# Substitutions in a minibinder against an Acinetobacter DUF6985 domain-containing protein

Target sequence: MGTLNDNVFGELYNKELLWLRPYEIEIFHTLYPIELNVYTYEDDGSDITQNQRDTFINFELNKKNILDNVEKEIQKYCYEKFQIAELEGIKKVILKYLKIIHTEVGEDRKLGFIFDSIFDPELGIGVLVINEQVVEVGVQDIVL

Starting binder: MTKEEQRAILEAQLAAVDERRKAAAVLYRKYGIKLGLEEFFVKEVSKIQDERAMLILKLRKLD

All structures and binding effects here are predictions from modelled interfaces, not measurements.

## Design 1: L to Q at position 57

Against the target, the Q57 variant is predicted to perform better than the starting binder. On binder helix 2, L57 packs against target Y39. Glutamine keeps that contact, reaches target L17 and Y41, and hydrogen-bonds to the T40 backbone, suggesting that this site rewards a polar tip. This becomes the template, the best design so far and the basis for further substitutions.

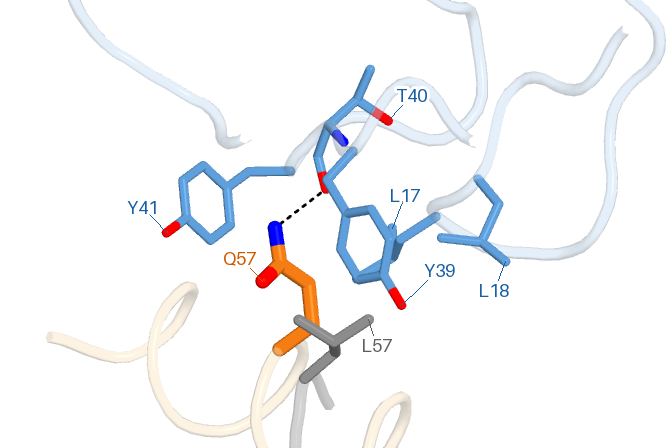
L to Q at position 57, with the old side chain gray, the new one orange, and target L17, Y39, T40 and Y41 blue. In every panel, a dashed line is a polar contact in that particular model; some don't hold up in repeat predictions, and the text doesn't count them.

## Design 2: E to R at position 38

The R38 variant is predicted to be a much weaker binder than the template. E38, on helix 2, rests against target I118. Charge reversal leaves no reliable pose, so contacts cannot explain the loss.

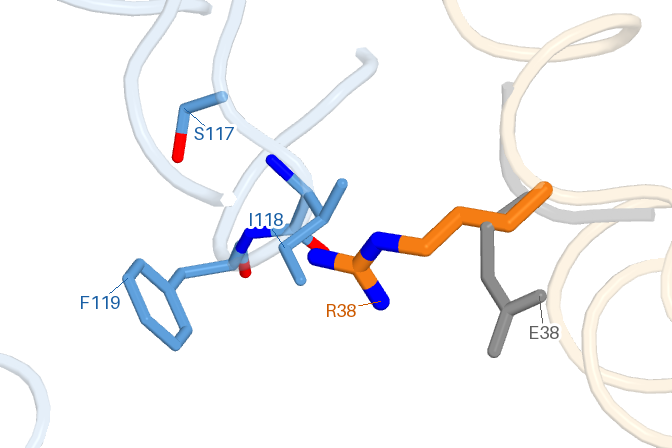
E to R at position 38, overlaid on the earlier pose near target I118.

## Design 3: V to K at position 42, R to Q at position 60

This pair may well bind far less tightly than the template, as modelled. Binder V42 packs against target D116 and I118, while R60 touches target Y41 and hydrogen-bonds to the L144 backbone. The variant has no dependable pose, and neither substitution can be singled out.

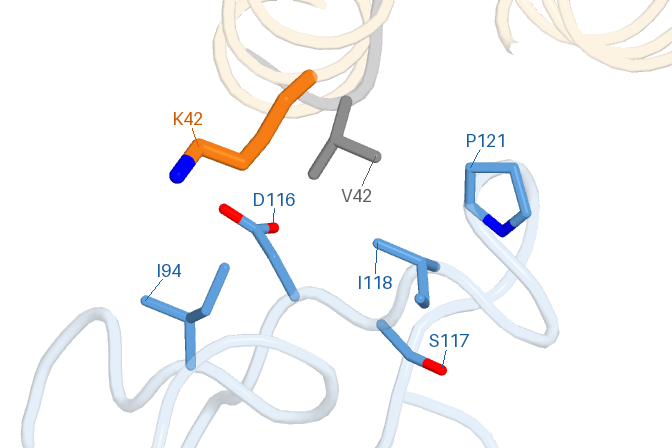
V to K at position 42, overlaid on the earlier pose near target D116 and I118.

## Design 4: A to Q at position 25, Q to F at position 57

With both substitutions, predicted affinity is lower. On helix 1, Q25 keeps alanine's contact with target E122 and adds a hydrogen bond to its backbone. F57 trades target Y41 for L18 and cannot make glutamine's bond to T40. That loss may outweigh the gain, though the effects are not separated.

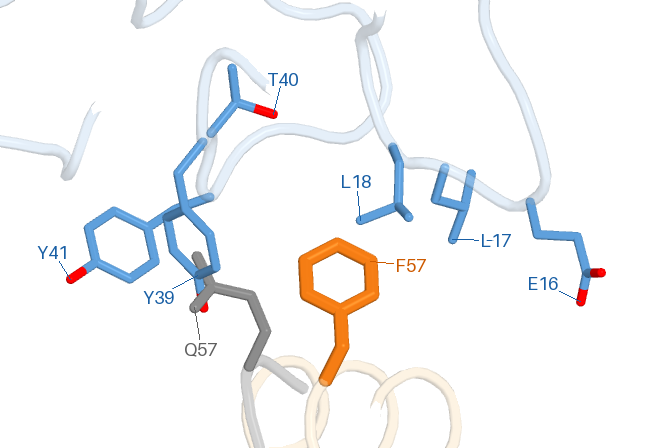
Q to F at position 57, beside target L17, L18, Y39 and T40.

## Design 5: R to Q at position 21, Q to H at position 57

Against the target, this variant is predicted to perform far worse than the template. R21, on helix 1, holds target E122 through packing, a salt bridge and a backbone hydrogen bond. Both it and the Q57 anchor change together, and no credible pose shows which matters more.

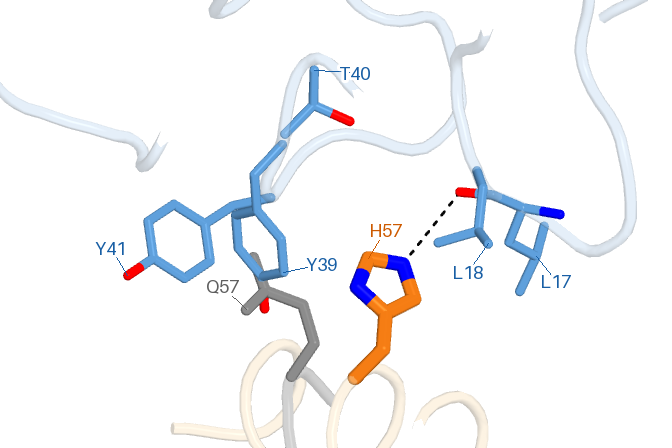
Q to H at position 57, near target L17, Y39, T40 and Y41.

## Design 6: R to Q at position 21

The Q21 variant is a weaker binder than the template in the prediction. Glutamine retains the packing and backbone bond to target E122 but, being neutral, forfeits the salt bridge. Positive charge probably helps beside this acidic loop residue.

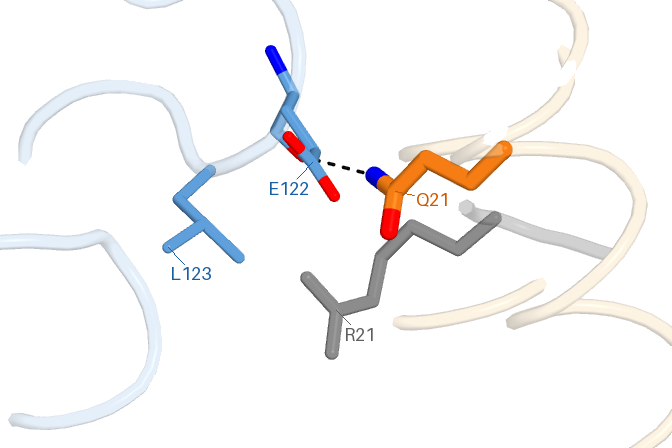
R to Q at position 21, beside target E122 and L123.

## Design 7: R to K at position 29

Taken alone, the K29 variant is expected to bind about as tightly as the template. R29, on helix 1, only grazes target E122, and lysine keeps the charge without lasting contact. Little seems at stake, and the template keeps R29.

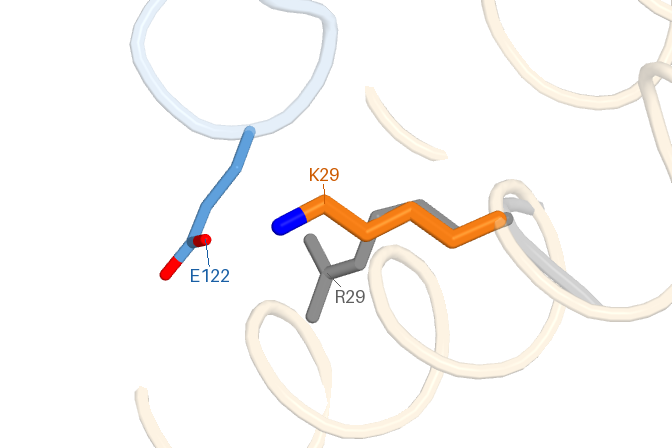
R to K at position 29, near target E122.

## Design 8: I to L at position 56

Once L56 is in the sequence, predicted affinity is lower. Binder I56 packs against target L144, whereas leucine only brushes L144 and D141. Neighboring Q57 also loses its bond to target T40. The side chains are isomers, so branching probably governs the fit.

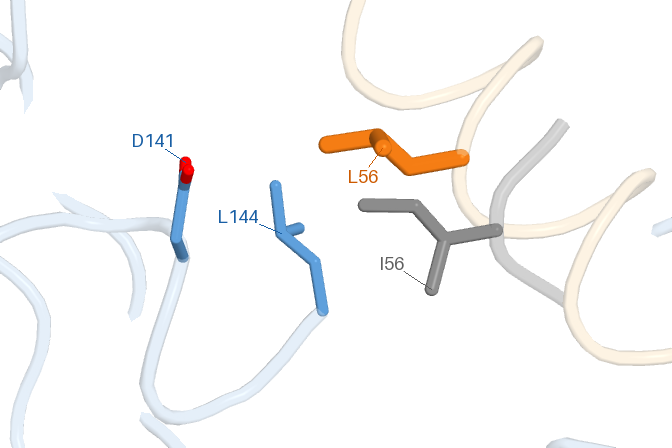
I to L at position 56, beside target D141 and L144.

## Design 9: A to L at position 24, Q to R at position 49

Against the target, this variant is predicted to outperform the template. Binder position 24 makes no lasting contact before or after. On helix 2, Q49 hydrogen-bonds only to target Q140. The longer, charged R49 keeps that bond and adds a salt bridge to target D116, bonds to the F115 and P121 backbones, and packing against L123, G124 and Q140. This network plausibly outweighs the loss of binder R21's salt bridge. Both substitutions enter the template.

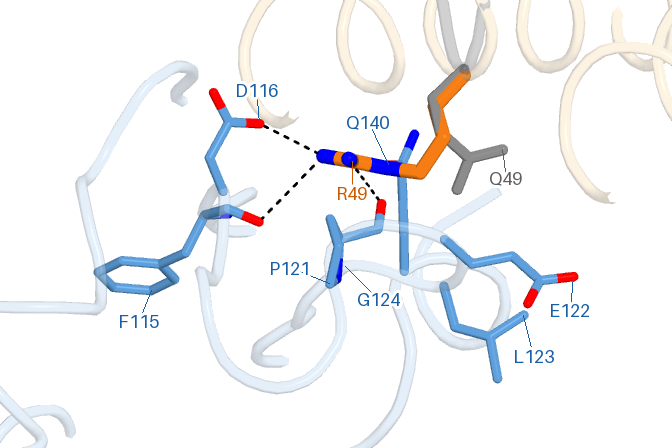
Q to R at position 49, among target F115, D116, P121 and Q140.

## Design 10: R to Y at position 21, K to Y at position 22

The double tyrosine variant is predicted to be a much weaker binder than the template. Binder R21 engages target E122, which K22 scarcely reaches. Removing two positive charges near that acid may be costly, but without a trustworthy pose this remains a guess.

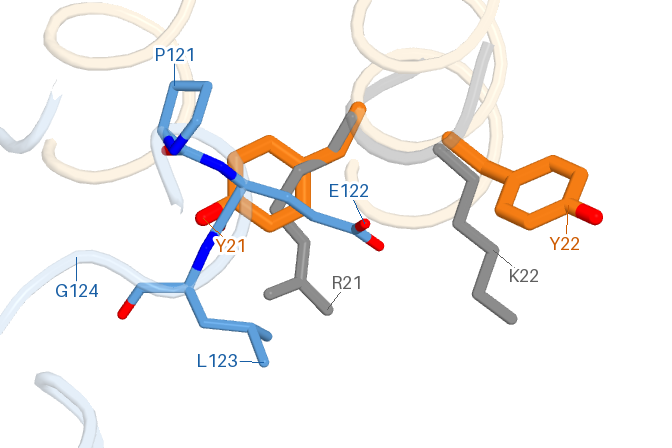
Tyrosines at positions 21 and 22, overlaid on the earlier pose near target E122.

## Design 11: R to Q at position 49

Taken alone, this reversion is expected to bind far less tightly than the template. Glutamine contacts only target Q140, giving up the D116 salt bridge and both backbone bonds. Since binder L24 remains, this points to R49 as the source of design 9's gain.

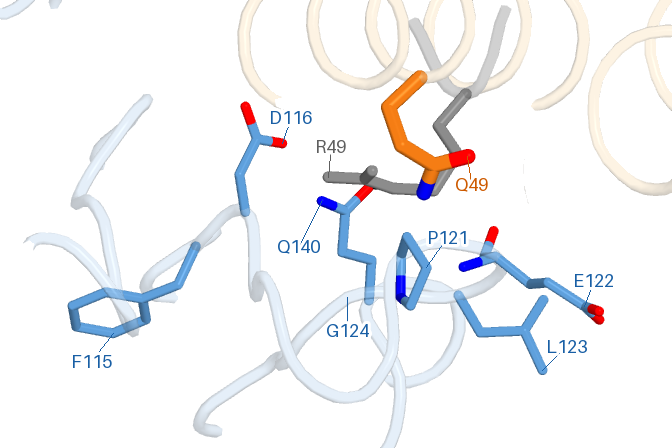
R to Q at position 49, among target F115, D116, P121 and Q140.

## Design 12: V to E at position 26, V to F at position 45

With both substitutions, predicted affinity is higher. Binder position 26 stays clear of the target. On helix 2, F45 packs against target P121 and E122, as valine does, and its ring may cover the proline more fully. Binder R49 also shifts, gaining target I114 and L144 while losing L123 and the P121 bond. Neither substitution can take sole credit, and both enter the template.

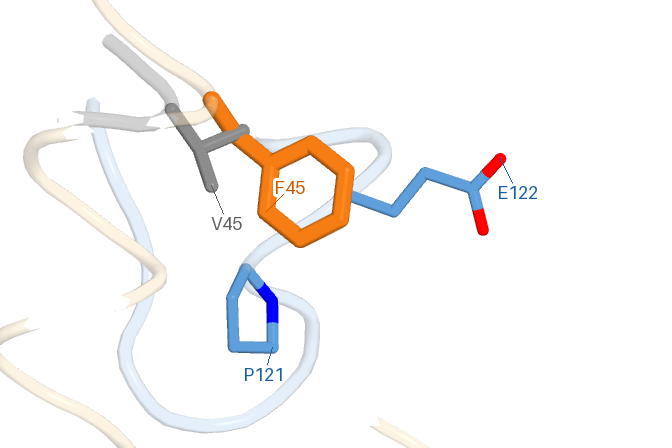
V to F at position 45, against target P121 and E122.

## Design 13: I to M at position 56, K to E at position 61

Against the target, this variant is predicted to perform far worse than the template. Binder M56 loses isoleucine's packing with target L144. E61 still touches target Y41 but lacks lysine's bond to its backbone and brings negative charge near D43. Either change could contribute.

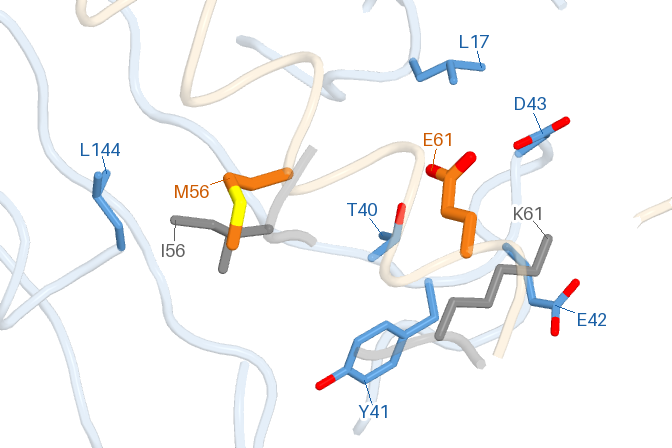
I to M at position 56 and K to E at position 61, near target Y41, D43 and L144.

## Design 14: K to F at position 58, K to I at position 61

This variant is a much weaker binder than the template in the prediction. Both new side chains touch target L17, but F58 loses the salt bridge to target E16, and I61 loses the packing and backbone bond with Y41. Nonpolar contact apparently cannot replace what the two lysines supply.

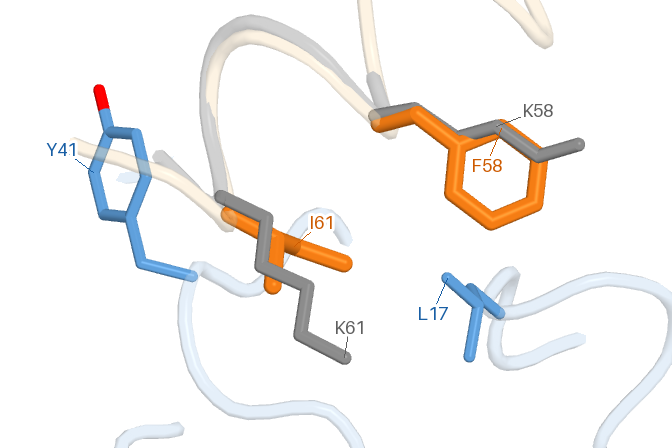
K to F at position 58 and K to I at position 61, near target L17 and Y41, with the old binder overlaid on the new pose.

## Design 15: F to I at position 41

Taken alone, the I41 variant is expected to bind about as tightly as the template. Binder F41 skims target P121, and isoleucine packs against it. The closer contact brings no clear benefit, so F41 stays.

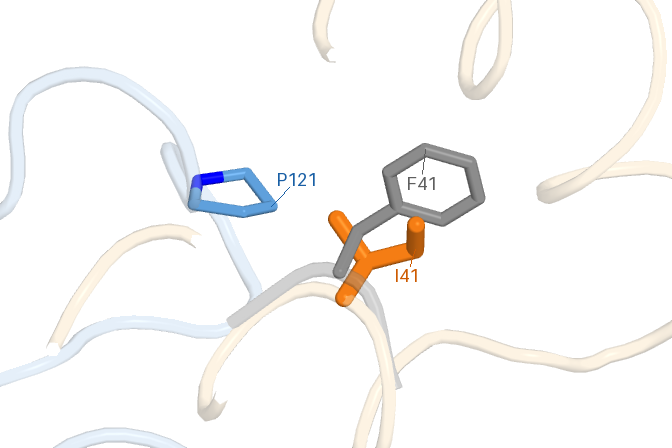
F to I at position 41, beside target P121.

## Design 16: F to S at position 45, Q to H at position 57

With both substitutions, predicted affinity is essentially unchanged. Binder S45 keeps contact with target P121 but not E122. H57 reproduces glutamine's packing and its bond to the target T40 backbone. Histidine thus seems a workable stand-in, and a ring at position 45 looks dispensable in this combination. The template stays.

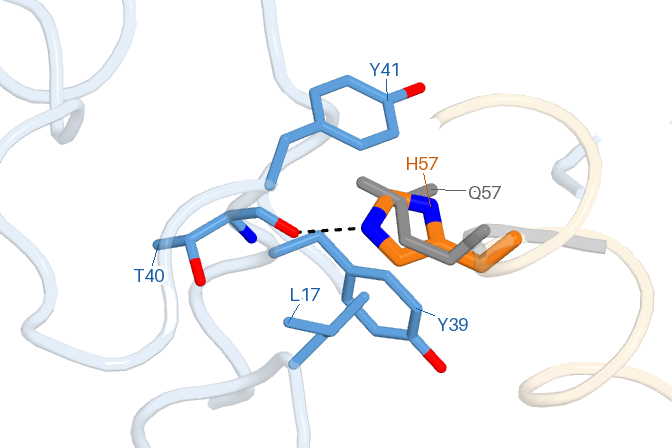
Q to H at position 57, beside target L17, Y39, T40 and Y41.

## The final binder

Design 12 is the overall best, predicted to bind far better than the start, with a confidently modelled interface. It carries L24, E26, F45, R49 and Q57.

Final sequence: MTKEEQRAILEAQLAAVDERRKALAELYRKYGIKLGLEEFFVKEFSKIRDERAMLIQKLRKLD

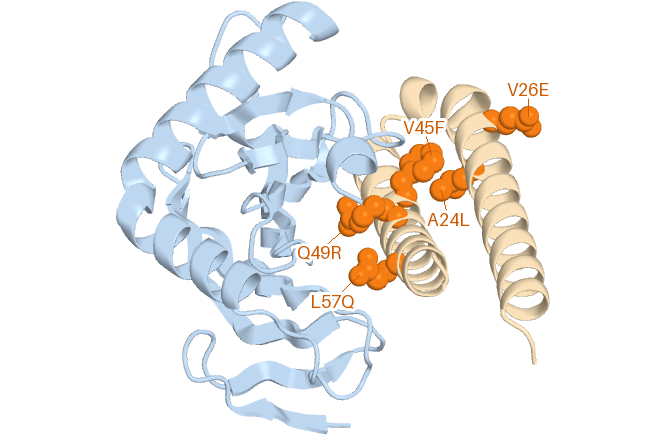
The final complex, with the target pale blue, the binder pale orange and the changed side chains as orange spheres.

## What the target wants

The predictions favor an interface carried mainly by binder helix 2. Position 49 wants arginine, reaching target D116 and Q140. Position 57 suits glutamine, or perhaps histidine, packing among target L17, Y39 and Y41 while bonding to the T40 backbone. Isoleucine at 56 fits target L144, and arginine at 21, on helix 1, suits target E122. Evidence from paired substitutions also supports keeping V42 against target I118, K58 near E16, R60 near L144 and K61 near Y41. Binder positions 29, 41 and possibly 45 tolerate the changes tried.

The predictions argue against arginine at 38, glutamine at 21 or 49, and leucine at 56. They also disfavor nonpolar side chains at 57 and removing positive charge from the end of helix 2.